Researcher: The target is a pyridoxamine 5'-phosphate oxidase family protein from Rhodobacterales, possibly just one domain of it, and the design is a 74-residue minibinder.

Target sequence: MTKDTFSPIRATDDDARQMAQNLIQHARIAALAFVNPENGAPHVTRVAFGLGAEGQWLTLVSDLAFHTRALRATPQVGLLLGEAPTKGDPLAFPRLSAQAKAEFVTRESKAHVSHREYWLKHHPKSALYVDFADFSFVTFTPLSADLNGGFGKAYHLKAEDMCLSS

Starting binder: MSDVTDEDIRELKEIATRLMLGEIAIEEVDPKYRAAAERFQAILDDDDISSEELERRGRPERSNELMRAYLEAP

Modelled complex:
Amino acid sequence: MTKDTFSPIRATDDDARQMAQNLIQHARIAALAFVNPENGAPHVTRVAFGLGAEGQWLTLVSDLAFHTRALRATPQVGLLLGEAPTKGDPLAFPRLSAQAKAEFVTRESKAHVSHREYWLKHHPKSALYVDFADFSFVTFTPLSADLNGGFGKAYHLKAEDMCLSS
Amino acid sequence: MSDVTDEDIRELKEIATRLMLGEIAIEEVDPKYRAAAERFQAILDDDDISSEELERRGRPERSNELMRAYLEAP
């Protein structure tokens, strides 16, 4: 019974899990936070975001991009999902801040073929460059996240809370 | 000099990618490739092209033909 222990984090319930799943399912971009391999400092870029057919978190990256080289060096990353609209208080809008591990998908693998097929259904313009030799899919395995669902609704989520139901 | 090589196509793909990433500005692109790169970007910005047409244009052989055409256009 302590006391004045202040915890703004609410216990995770089904409403929180559903809110996180909705953010994940509708995200088309993410802010990707990664370690700059040259100096160890944090860096952030915007990347395309989508899902594999079995709910895998995906992006499509070029070897020409700085963040791709960084992901190969240090696969521990952060992802921010949930874009605020141009009107209203952006801090009141739901967002998910996840810690994840990046893994590159081998271009000749069956996983690549599956991800390519499903990705193009939701990112059809990627068809023009997805097969360029320097592009690869990267999966993100979510490890934990902070969900902010708006005023008074902050949660800490475990990986299992972010699994997408079939 | 209308002999577009496989190297020119590969270079155009790289330039298009760097433009998409915001790592270079169009004014930094070698004039040889600039108009072609802009044509590629226009397709990416065109909301009226169907998913089927995008996939057809993106097939390796068709993609190379389109890049060559972009380089050869006035």

What is the site like?

Modeller: It includes a helical stretch of the target bearing Pro124, Lys125, Leu128 and Tyr129, loop residues Leu64, Ala65 and Phe132, and Phe135 on a strand. All the structures and outcomes here are model predictions, with no experimental measurement behind them.

Researcher: Start with M20W, in the binder's first helix.

Modeller: The variant is a poorer predicted binder than the starting design. Met20 rests against the target's Tyr129, and tryptophan keeps that contact while also reaching Phe135. The contacts don't explain the decline, though a rigid ring may fit less comfortably than a flexible chain.

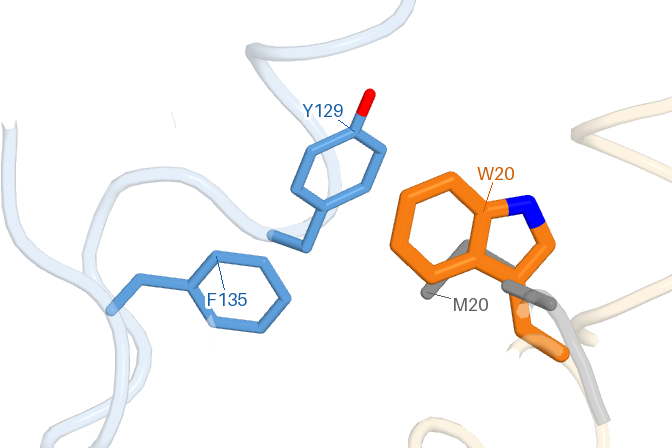
M20W beside Tyr129 and Phe135, with the old side chain gray, the new one orange and target residues blue. In every panel, a dashed line is a polar contact in that particular model; some don't hold up in repeat predictions, and the text doesn't count them.

Researcher: What about D47W, in the loop after helix 2?

Modeller: Computed binding goes down. Asp47 forms a salt bridge with the target's Lys125, which tryptophan only grazes. The binder's Ile43 gains a backbone hydrogen bond to that lysine, but its Glu14 loses contact with the target's Leu64. A bulky aromatic seems ill suited to this polar spot.

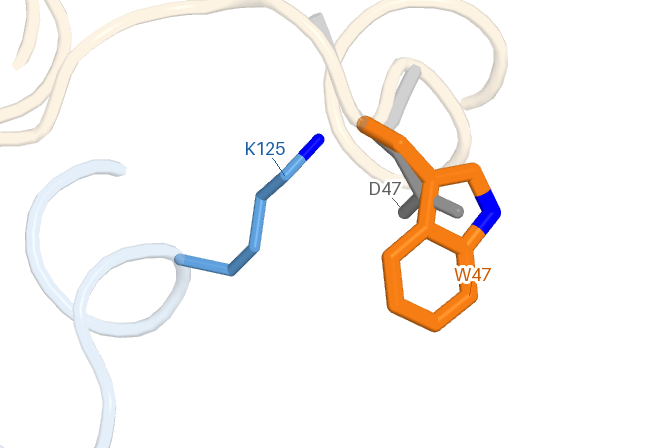
D47W with the target's Lys125.

Researcher: How does M20Q do?

Modeller: It is inferior by the score. Glutamine merely brushes the target's Tyr129 and Phe135, although the Ile43 backbone bond appears again. It is about as long as methionine, but its polar amide probably makes a worse partner for aromatic rings.

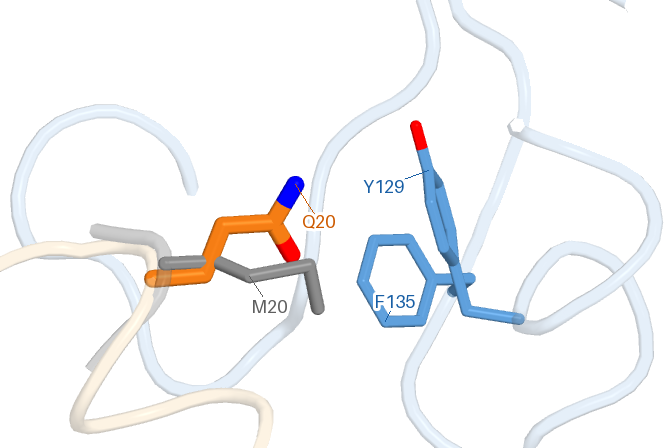
M20Q with the target's Tyr129 and Phe135.

Researcher: And F40I, in helix 2?

Modeller: The modelled interface deteriorates sharply. Phe40 lies against the target's Leu128 and Phe132, whereas isoleucine makes no lasting contact. The binder's Leu21 also loses Leu64, and its Met67 loses Phe132. Hydrophobicity alone appears insufficient: the ring's reach may help seat the whole binder.

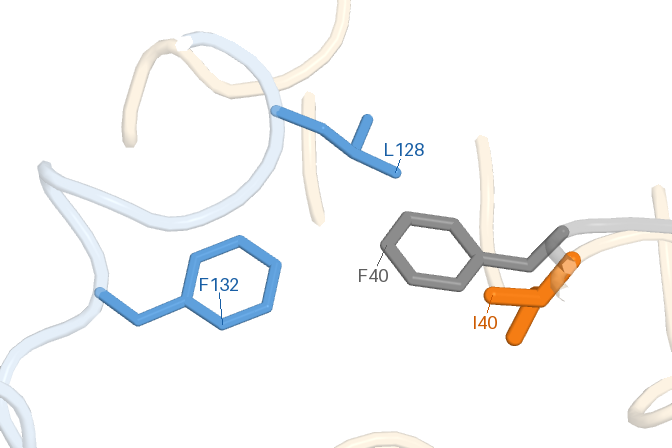
F40I with the target's Leu128 and Phe132.

Researcher: What does L21K do, in helix 1?

Modeller: Computed binding falls steeply. Leu21 nestles against the target's Leu64 and Ala65, but with lysine the binder has no reliable placement, so its contacts can't be interpreted. Putting a charge against that nonpolar patch is a plausible cause.

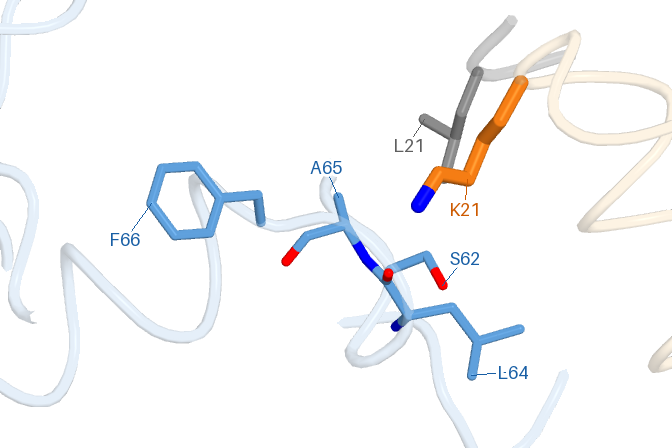
L21K with the target's Ser62, Leu64, Ala65 and Phe66.

Researcher: How about E55Y, in helix 3?

Modeller: Predicted binding is about the same. Glu55 only skims the target's Arg116, Leu120 and Ala127. Tyrosine settles against Leu120 and Pro124 and hydrogen-bonds to the Leu120 backbone, yet these additions bring no evident benefit.

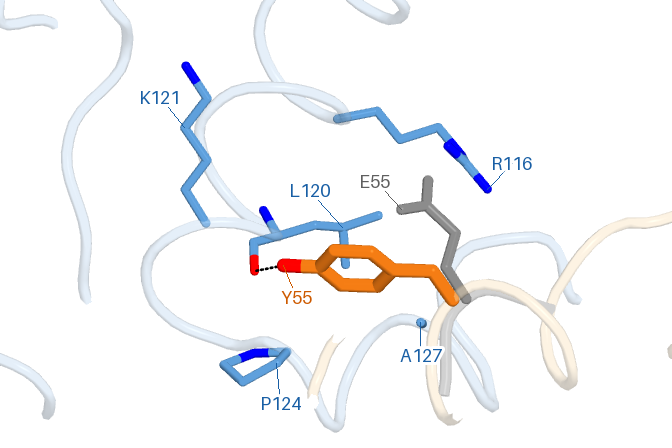
E55Y with the target's Arg116, Leu120, Pro124 and Ala127.

Researcher: And S63Y, in helix 4?

Modeller: The variant is level by the score. Tyrosine leans on the target's Phe132, which serine hardly reaches, and the binder's Leu54 picks up Ala127. However, helix 1 loses contacts with Phe132 and Leu64, and the binder's Glu55 approaches the like-charged Asp131 of the target. Gains and losses may cancel.

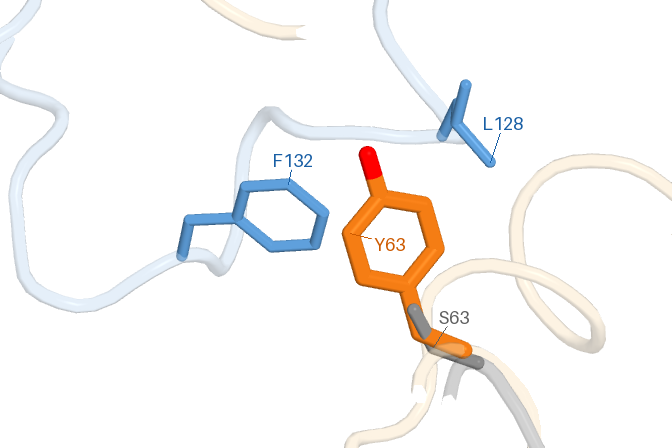
S63Y with the target's Leu128 and Phe132, the old binder laid onto the new pose.

Researcher: What happens with the loop replacement D46A?

Modeller: Computed binding hardly moves. Residue 46 hydrogen-bonds to the target's Lys125 through its backbone, which alanine can do too. The neighbouring Asp47 loses its salt bridge at no apparent cost. The starting design is still the best design so far.

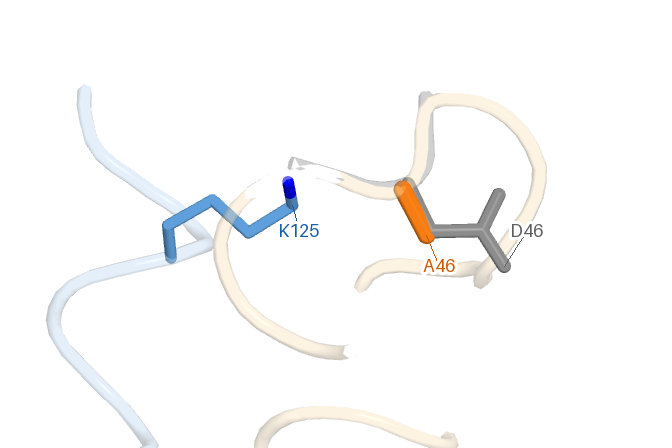
D46A with the target's Lys125.

Researcher: What about I43L, in helix 2?

Modeller: This replacement is predicted to stabilize the complex, and it is carried forward. Leucine keeps isoleucine's contact with the target's Leu128 and adds a backbone hydrogen bond to Lys125, while the Asp47 salt bridge disappears. That hydrogen bond also appears in two poorer variants, so it is unlikely to be the whole explanation. Leucine branches farther from the backbone and may suit the helix and its packing better.

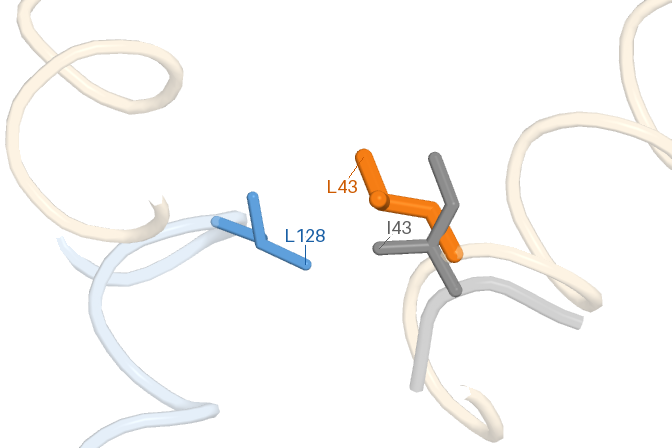
I43L with the target's Leu128.

Researcher: On that background, how does L54I fare in helix 3?

Modeller: It is comparable by the score, so leucine stays. Leu54 touches the target's Pro124, Lys125 and Leu128. Isoleucine keeps the last two, and the binder's Ser51 takes over at Pro124, which may compensate.

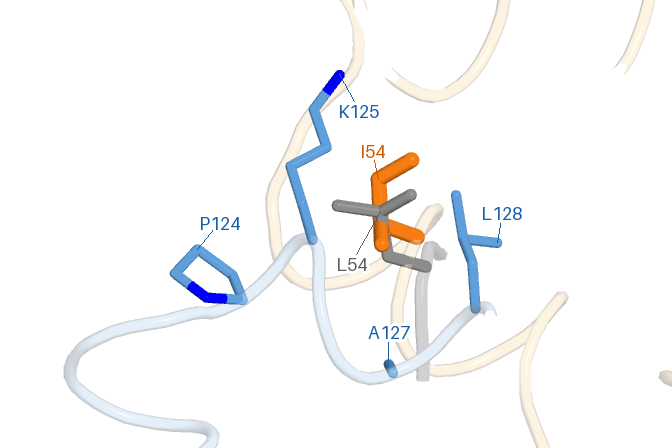
L54I with the target's Pro124, Lys125, Ala127 and Leu128.

Researcher: And L54K?

Modeller: The modelled interface deteriorates. Lysine retains only Leu128, and binder residues 43, 44 and 46 all lose their backbone bonds to the target's Lys125. The Asp47 salt bridge returns, and the binder's Ser51 and Glu55 gain contacts, without making up the difference. A second positive charge may disturb how Lys125 sits.

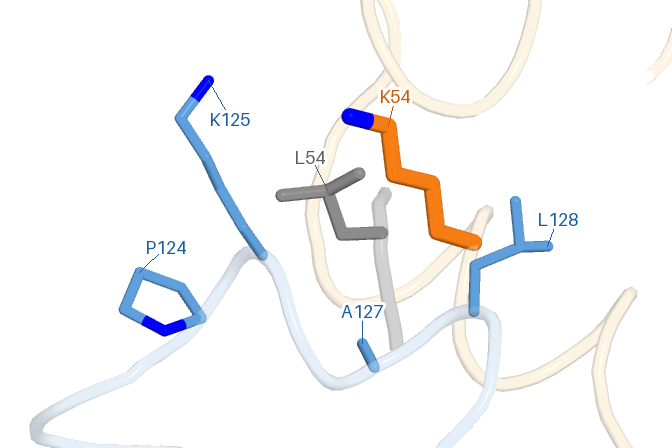
L54K with the target's Pro124, Lys125, Ala127 and Leu128.

Researcher: What comes of S51A, also in helix 3?

Modeller: It is a better predicted binder, so I43L/S51A becomes the best design so far. Serine and alanine both make only glancing contact with the target's Pro124, leaving the gain unexplained by the contacts.

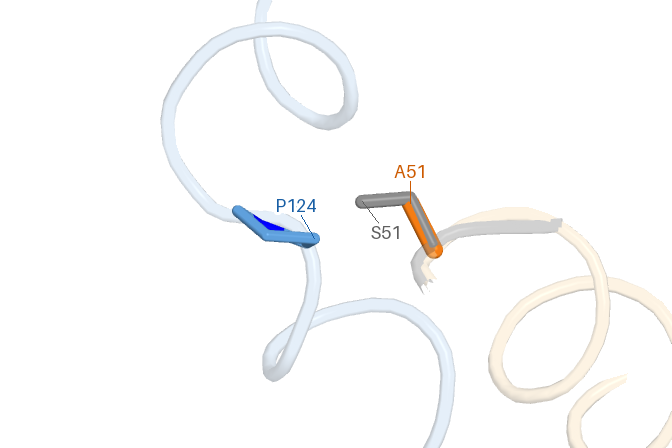
S51A with the target's Pro124.

Researcher: How about E23R, in the loop after helix 1?

Modeller: Computed binding goes down. Glu23 lightly touches the target's Leu64, Ala65 and Phe66, and arginine brushes only Leu64. Such faint contacts say little about the cause, though the charge reversal might matter.

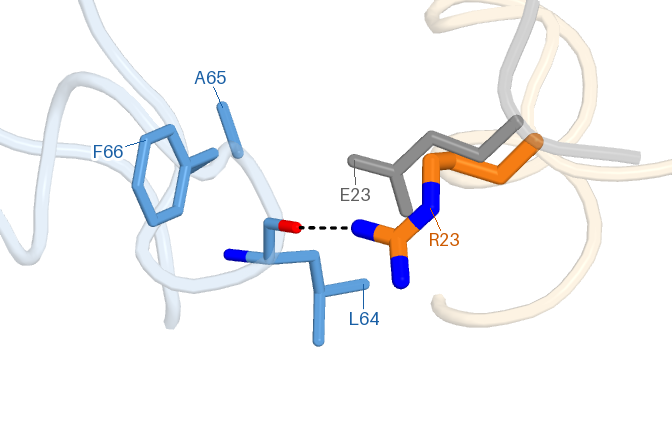
E23R with the target's Leu64, Ala65 and Phe66.

Researcher: What does M20A give?

Modeller: A much poorer predicted binder. Alanine still touches the target's Tyr129, and the binder's Ala16 gains Phe132. But the binder's Leu21 comes away from Leu64 and Ala65, and its Phe40 from Phe132. Together with tryptophan and glutamine, this suggests that methionine offers a useful combination of size, flexibility and nonpolar surface, supporting the contacts around it.

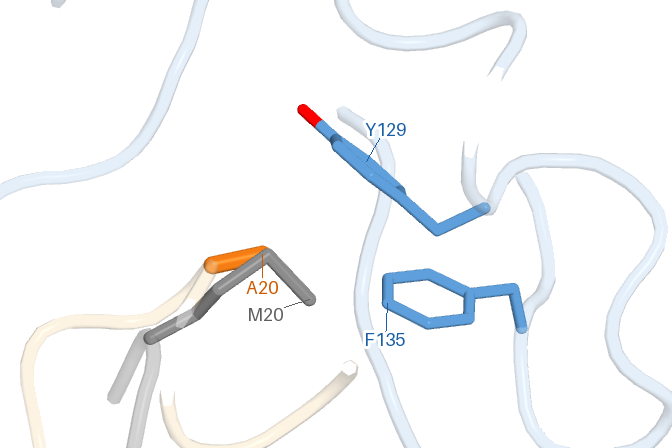
M20A with the target's Tyr129 and Phe135.

Researcher: And L54M?

Modeller: It is inferior by the score. Methionine meets the same three target residues as leucine, and the Asp47 salt bridge even returns, so the contacts offer no explanation. Since isoleucine is tolerated and lysine is not, a compact, branched side chain may fit here better than a long, flexible one.

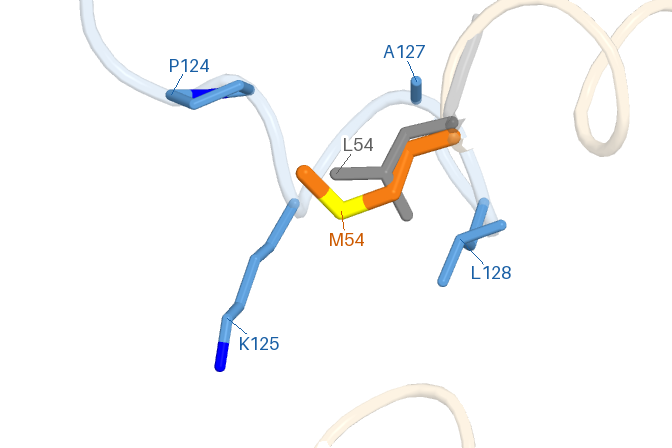
L54M with the target's Pro124, Lys125, Ala127 and Leu128.

Researcher: What about D47E?

Modeller: The modelled interface is essentially unchanged. In the best design so far, Asp47 only grazes the target's Lys125, and so does glutamate. The longer side chain keeps the charge without restoring the salt bridge.

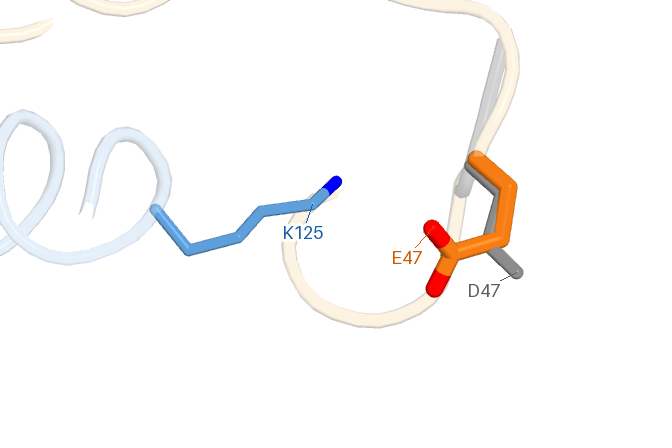
D47E with the target's Lys125.

Researcher: How does L21Q fare?

Modeller: It is predicted to destabilize the complex. Glutamine keeps leucine's contact with the target's Ala65 but loses Leu64. As with lysine, a polar group seems a poor match for this patch.

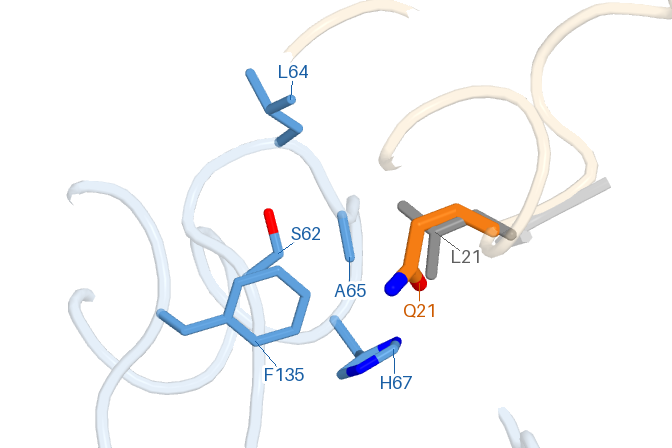
L21Q with the target's Ser62, Leu64, Ala65 and Phe135.

Researcher: And A51D?

Modeller: Computed binding stays about level, and alanine is kept. Aspartate makes fuller contact with the target's Pro124 to no clear advantage, so closeness to that proline does not seem to decide the outcome.

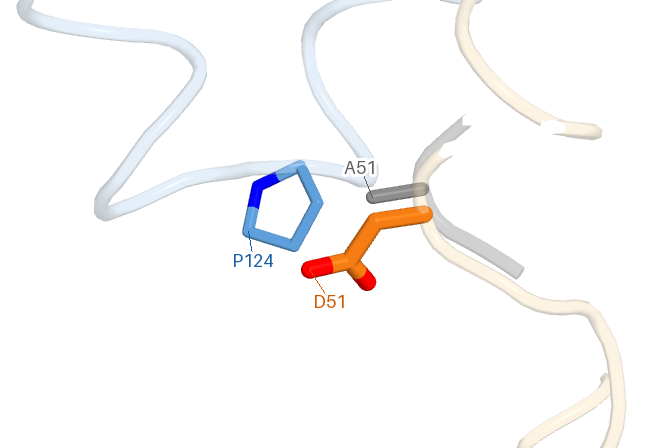
A51D with the target's Pro124.

Researcher: Which design is best overall?

Modeller: I43L/S51A, which is a far better predicted binder than the start and has a confidently modelled interface.

Final binder: MSDVTDEDIRELKEIATRLMLGEIAIEEVDPKYRAAAERFQALLDDDDISAEELERRGRPERSNELMRAYLEAP

It preserves the original hydrophobic contacts. Its model also shows the binder's Glu55 in a salt bridge with the target's Arg116, and its Pro60 against Asp131. The Leu43 backbone bond is absent from this model, another reason not to credit it too heavily.

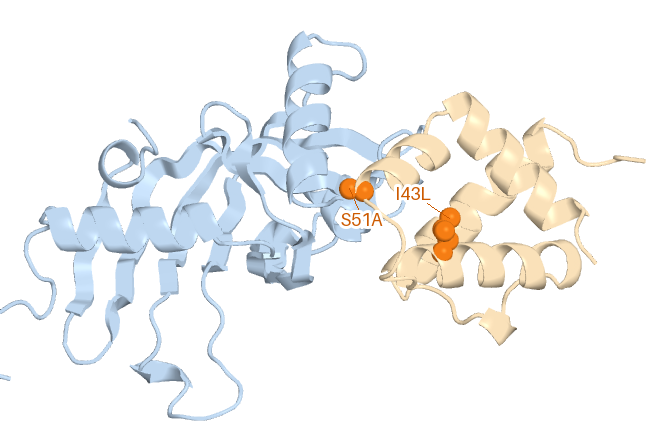
The final complex, with the target pale blue, the binder pale orange and the side chains that differ from the start as orange spheres.

Researcher: So what does this target want from a binder?

Modeller: The predictions favor well-fitted nonpolar side chains: Phe40 against the target's Leu128 and Phe132, Met20 against Tyr129, and Leu21 against Leu64 and Ala65. They also favor leucine at binder position 43 and leucine or isoleucine at 54, both beside the target's Leu128, with alanine or aspartate at 51. The binder's Thr17, Leu44 and Met67 add packing but are not varied here. The target's Lys125 is held by the backbone of binder residues 44 and 46, while a salt bridge to it appears dispensable.

The predictions argue against shrinking binder residues 20 or 40, polar replacements at 20 or 21, lysine or methionine at 54, tryptophan at 20 or 47, and arginine at 23. Extra contacts, such as those from tyrosine at 55 or 63, do not by themselves raise computed binding.